Minibinder mutations against a Mesorhizobium glutaredoxin

The target is glutaredoxin from an unclassified Mesorhizobium.

Target sequence: MRKIEIYGRQGCTPCANAKKFCAEHGFNFVYRDVIEDPQARAEMLARNPKATTVPQIFIGDTLVGGYAELSGRPLNELQQMIGE

Starting minibinder: SMAALRRIRELGRRAAAASSMEEKLRLLDEAYAVGQRAGPEARRLVREIRRAILVDHFMTESEAENRRAREKGLPPPNQ

All structures and binding changes described here are computed predictions, not experimental observations.

Candidate 1. Together, V55M, F58Q and E61T are predicted to weaken binding greatly relative to the starting design, which remains the current lead. In the lead, binder V55 in helix 3 rests against target R9 and I35, binder F58 in the following loop nestles among target V34, R41 and M44, and binder E61 in helix 4 lies against target T53. The candidate has no reliable placement on the target. Losing the F58 ring is a plausible cause, but the three mutations cannot be separated here.

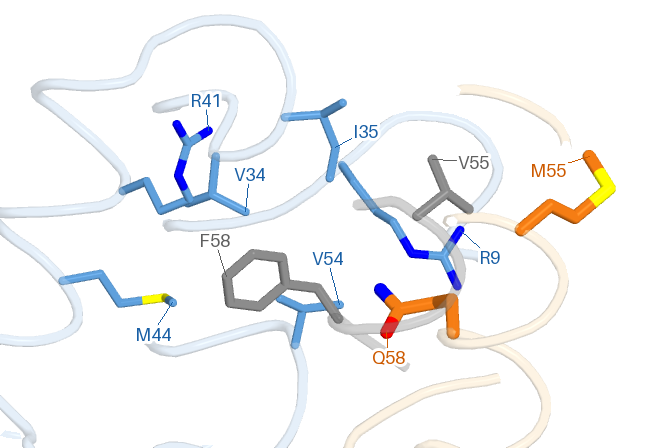
F58Q and V55M laid onto the earlier design's pose near target R9, V34, I35, R41 and M44, with old side chains gray, new ones orange and target residues blue. Dashes in these pictures mark polar contacts in a single prediction; the discussion ignores those that don't recur across predictions.

Candidate 2. F58A, M59L and T60S, all in the binder's loop, sharply weaken predicted binding. In the current lead, the F58 backbone hydrogen-bonds to target R9, the M59 backbone pairs with that of target V54, and T60 sits against target C12 and P14. The new contacts are uncertain. Alanine and serine both offer less packing surface than the residues they replace, which may explain the loss.

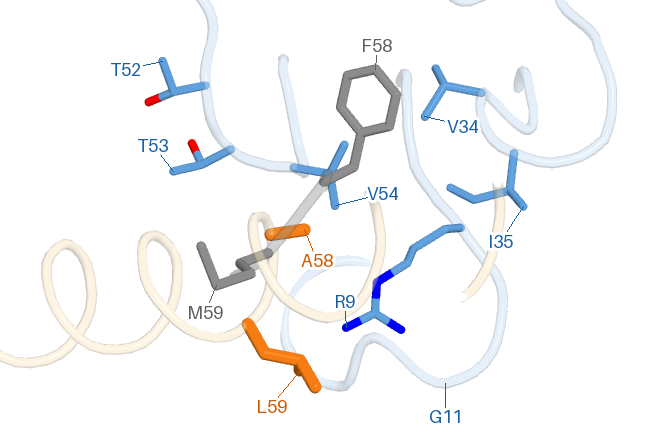
Binder mutations F58A and M59L with target R9, V34, I35 and V54.

Candidate 3. F58W alone is predicted to weaken binding severely. The binder's phenyl ring ordinarily meets the nonpolar side chains of target V34 and M44, along with R41, whose long side chain can also support a ring. Tryptophan is still aromatic but yields no dependable bound arrangement, suggesting that its larger double ring fits this space poorly.

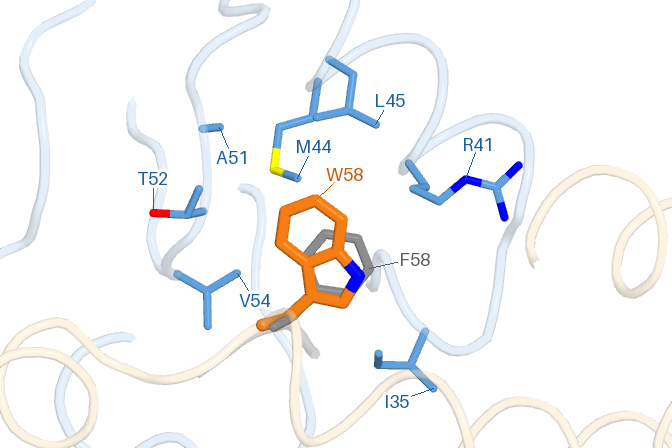
F58W on the binder, shown with target I35, R41, M44 and L45.

Candidate 4. The combination of R50Y, F58W and M59L is predicted to weaken binding. Binder R50 in helix 3 lies near target R41, so tyrosine removes a potentially repulsive positive charge, though the candidate's own contacts are unresolved. The setback is smaller than with F58W alone. R50Y, M59L or both may therefore offset part of the cost of tryptophan.

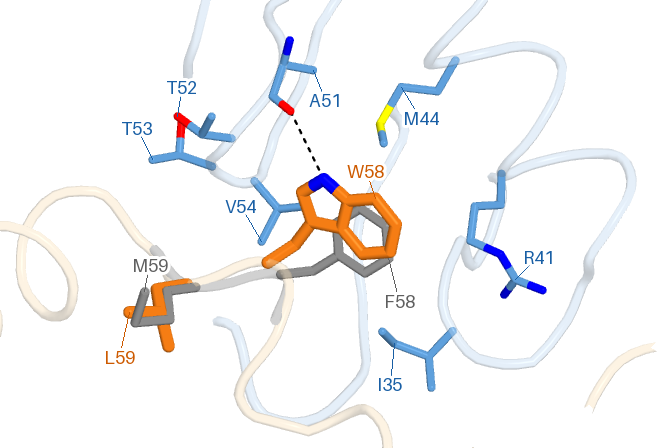
F58W and M59L beside target R41, M44, T53 and V54.

Candidate 5. With F58H, predicted binding is much weaker. Histidine keeps a flat ring in the binder's loop, but one that is smaller and more polar than phenylalanine's. No trustworthy complex emerges. A likely reason is that target V34 and M44 offer little to satisfy the ring nitrogens once these are shielded from water.

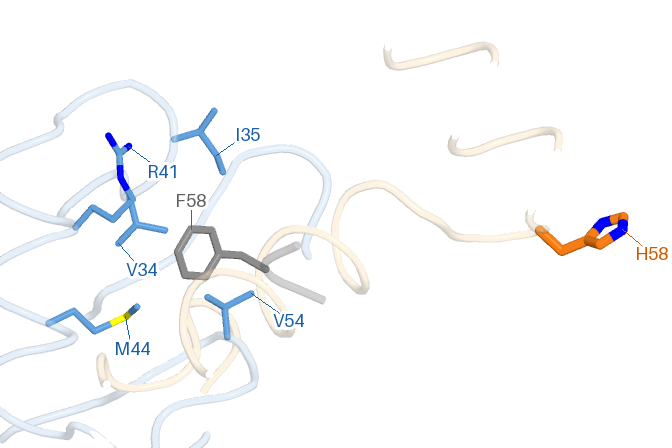
F58H laid onto the earlier design's pose, among target V34, I35, R41, M44 and V54.

Candidate 6. On its own, F58Q is predicted to weaken binding greatly. A flexible polar amide replaces the binder ring that lies against target V34, R41 and M44, and the binder no longer has a well-defined position. This mutation is enough to produce a loss like that of candidate 1, although that does not show V55M and E61T to be harmless.

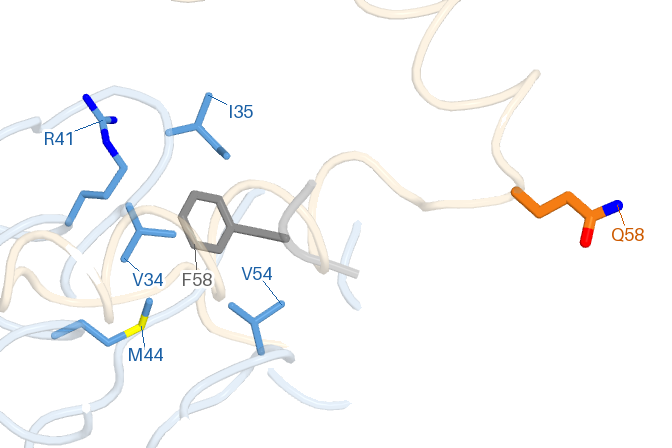
F58Q superimposed on the earlier design's pose, with target V34, R41 and M44.

Candidate 7. T60F weakens predicted binding by a wide margin. The binder's small loop threonine fits against target C12 and P14, right beside the backbone pairing of binder M59 with target V54. Phenylalanine cannot be placed with confidence. Its bulk may crowd this surface and push the neighboring backbone out of line.

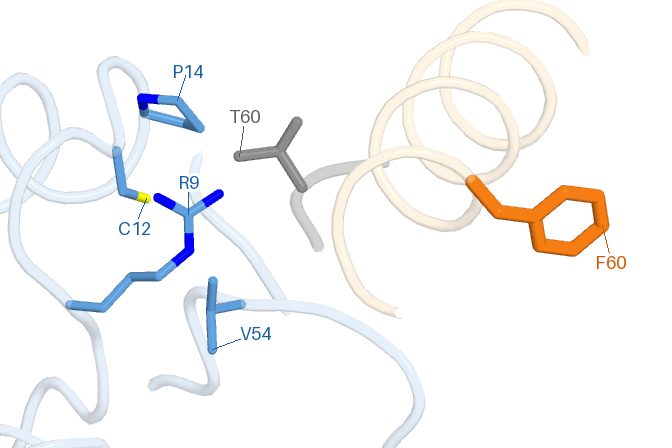
T60F laid onto the earlier design's pose near target R9, C12, P14 and V54.

Candidate 8. For V55W, the prediction is far weaker binding. In the current lead, this helix 3 valine supplies a compact nonpolar surface to target R9 and I35. The tryptophan's contacts are not established, but the result suggests that shape matters here, and that a large ring cannot simply stand in for a short branched side chain.

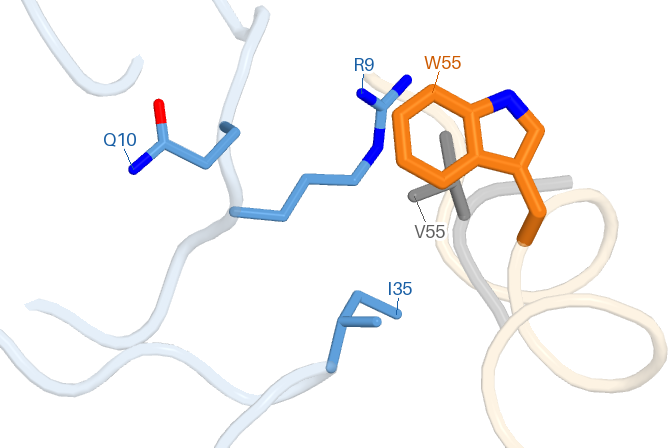
Binder mutation V55W with target R9, Q10 and I35.

Candidate 9. T60A is predicted to weaken binding. Alanine lacks the hydroxyl and branching methyl of the binder threonine that meets target C12 and P14, and the docking becomes uncertain. The loss is milder than with T60F. Threonine seems close to the preferred size, with too little side chain tolerated better than too much.

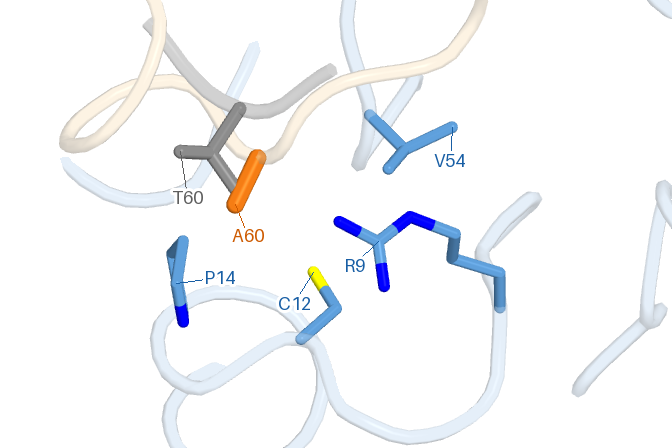
T60A in the binder's loop, alongside target C12 and P14.

Candidate 10. The charge reversal E61K weakens predicted binding. Binder E61 in helix 4 leans on target T53 and lies near the negative charge of target E69, so lysine could in principle turn repulsion into attraction. No reliable geometry supports such a pairing, however, and the contacts leave this result unexplained.

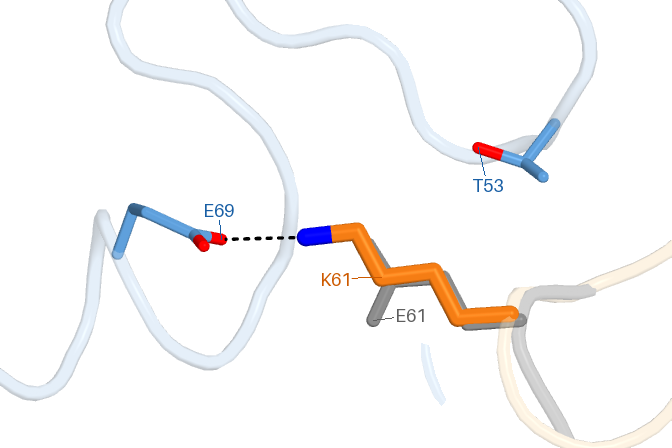
Binder mutation E61K with target T53 and E69.

Candidate 11. R51L is predicted to weaken binding substantially. In the current lead, R51 in helix 3 forms a salt bridge with target E36. Leucine has neither the charge nor the side-chain hydrogen-bond donors to replace it, and the candidate lacks a convincing bound position. A polar link from this site probably helps orient the helix.

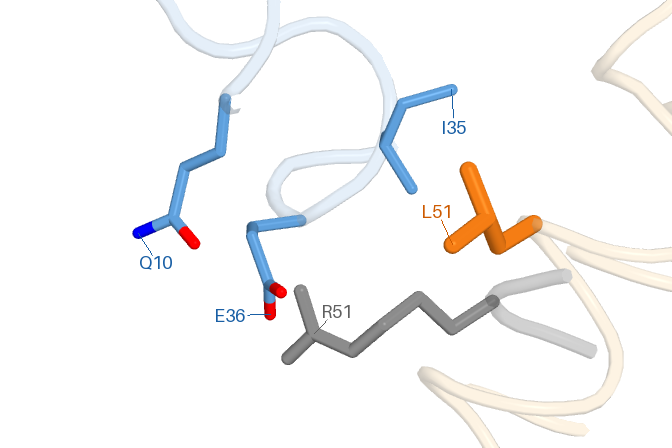
R51L on the binder, next to target Q10, I35 and E36.

Candidate 12. Predicted binding weakens sharply with F58W, M59L and T60I. The original binder loop runs from the target patch around V34 and M44, past V54, to C12 and P14, and none of these contacts can be confirmed in the candidate. F58W already causes a large loss alone, so little can be inferred about the other two mutations.

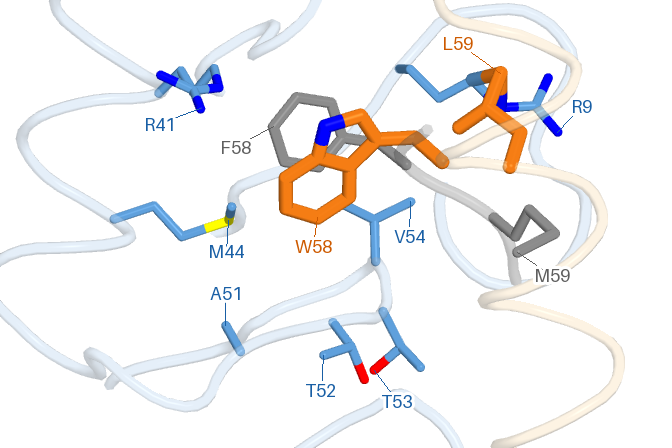
F58W and M59L shown with target R9, R41, M44 and V54.

Candidate 13. E63Q is predicted to weaken binding, and the starting design is still the current lead. Binder E63 in helix 4 forms a salt bridge with target R9, which also touches binder V55 and the F58 backbone. Glutamine's contacts are uncertain, but because it keeps roughly the same shape without the charge, the lost electrostatic attraction is the likely cause.

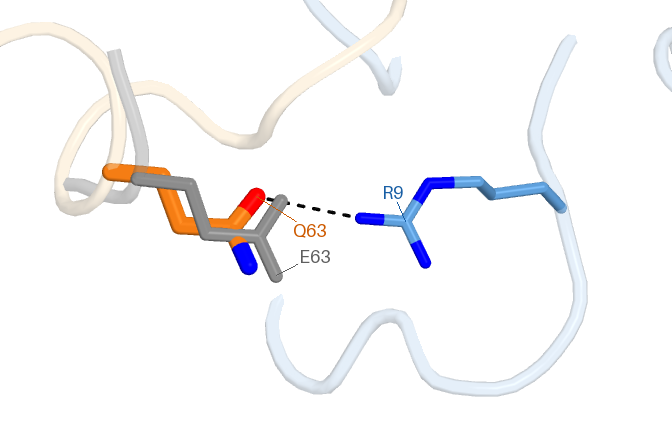
Binder mutation E63Q with target R9.

Candidate 14. M21F is predicted to strengthen binding, and this candidate becomes the current lead. Binder M21 in helix 2 has no consistent contact with the target, whereas phenylalanine settles against R41 and L45 on a target helix. The rigid ring plausibly extends the nonpolar interface next to the patch that binder F58 occupies, without altering any loop residue.

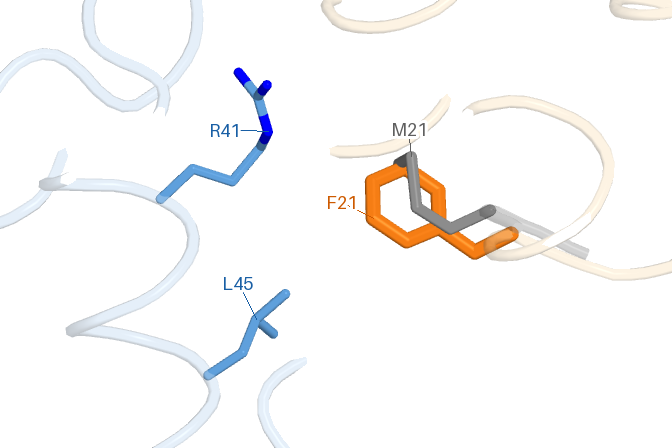
Binder mutation M21F with target R41 and L45.

Candidate 15. F58L greatly weakens predicted binding relative to the M21F lead and is not kept. In that lead, binder F58 touches target V34, I35, R41 and M44 and retains its backbone hydrogen bond to target R9. Leucine gives no dependable complex. Being hydrophobic is apparently not enough, and the size and flatness of the phenyl ring seem to matter too.

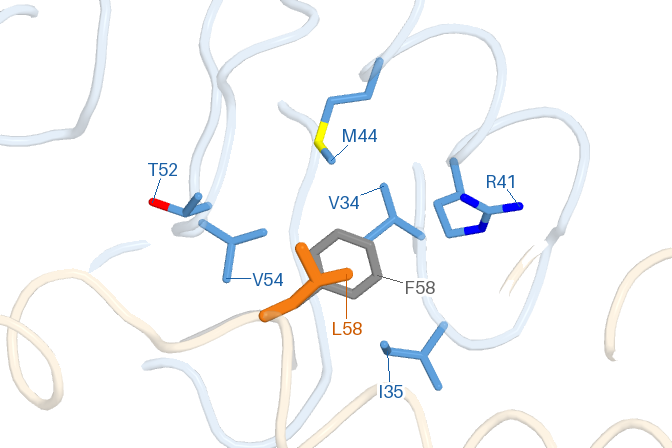
F58L among target V34, I35, R41 and M44.

Candidate 16. With E61R, predicted binding strengthens, and the mutation joins M21F in the current lead. Beforehand, binder E61 only grazes target T53 and V54, while the new arginine forms a salt bridge with target E69. Given the loss with E61K, positive charge alone seems insufficient. Arginine's longer reach and broad guanidinium group may suit this pairing better, although lysine was tested without M21F, so the comparison is imperfect.

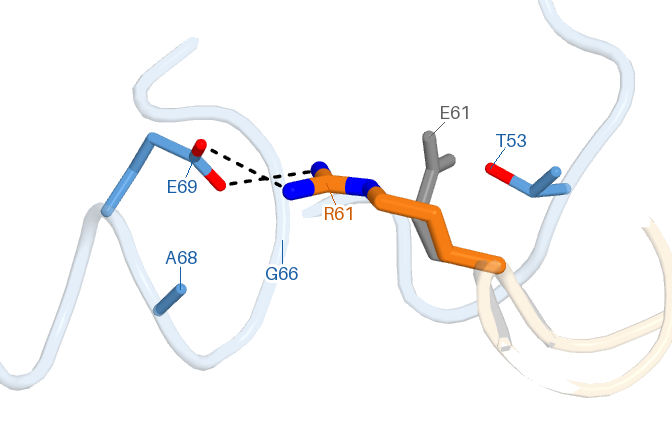
E61R on the binder, with target T53, G66, A68 and E69.

Candidate 17. Together, R50L, V55I and M59L are predicted to strengthen binding, and all three pass into the current lead. Their own contacts change little. Binder R50 brushes target I35, and L50 brushes I35 and E36. Binder I55 keeps valine's packing against target R9 and I35, and L59 keeps the backbone pairing with target V54. The clearer changes are in binder helix 2, where L25 now lies against target R41, D29 forms a salt bridge with that same arginine, and Y32 meets target P38. Binder F58 meanwhile loses its packing against target I35. The mutations may let helix 2 settle closer, but none can be credited individually.

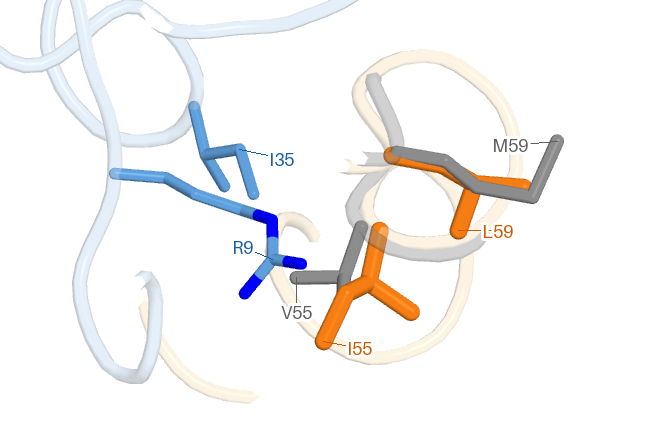
Binder mutations M59L and V55I with target R9 and I35.

Candidate 18. Together, R47M, L54K and F58Y are predicted to weaken binding greatly, leaving the current lead unchanged. The binder adopts a different pose. In its helix 3, position 47 moves from target E36 to Q10, and K54 finds no lasting partner where L54 rested on target I35 and R41. Binder Y58 lies against target P14, giving up the V34, R41, M44 and V54 patch and the backbone bond to R9. A lysine near target R41 and an added hydroxyl in a largely nonpolar site could both be unfavorable, but their effects are not isolated.

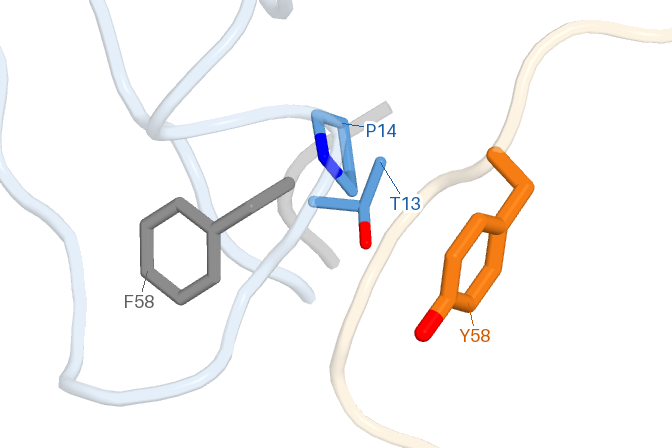
F58Y with target T13 and P14, the old binder laid onto the new pose.

The best design overall is candidate 17, which carries M21F, R50L, V55I, M59L and E61R. It is predicted to bind much more strongly than the starting design, and its interface is modelled with confidence.

Final minibinder: SMAALRRIRELGRRAAAASSFEEKLRLLDEAYAVGQRAGPEARRLVREILRAILIDHFLTRSEAENRRAREKGLPPPNQ

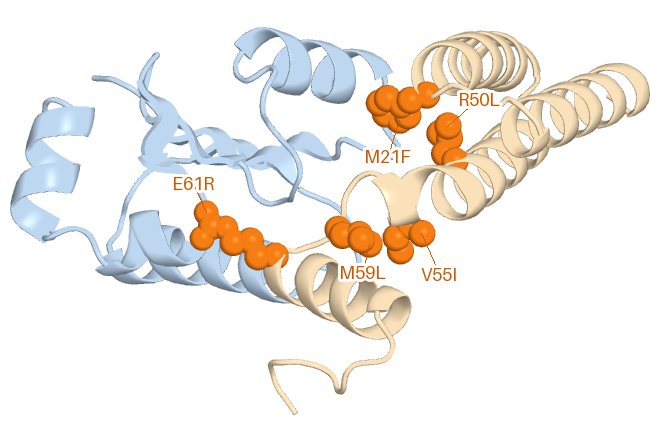
The whole final complex, with the target pale blue, the binder pale orange and side chains that differ from the start as orange spheres.

Against this target, the predictions favor a closely fitted binder loop at positions 58 to 60. Position 58 calls for phenylalanine, seated among target V34, R41, M44 and V54 with its backbone bonded to R9. Position 59 pairs with target V54 through its backbone, which may be why both methionine and leucine serve. At position 60, threonine is favored against target C12 and P14.

Around the loop, the favored design has aliphatic side chains at binder positions 54 and 55, covering target I35 and parts of R41 and R9. It also pairs opposite charges: binder E63 with target R9, binder R61 with target E69, and binder D29 with target R41. Binder R51 is retained, now hydrogen-bonded to target Q10, while binder R47 lies against target E36. In helix 2, binder L25 and Y32 add packing against target R41 and P38. Phenylalanine at binder position 21 improves predicted binding when introduced, though it is not among the final design's main contacts.

The predictions disfavor replacing binder F58 with larger, more polar or aliphatic residues, and placing bulky rings at 55 or 60. They also argue against alanine at 60, leucine at 51, removing the negative charge at 63, and assuming that lysine can stand in for arginine at 61.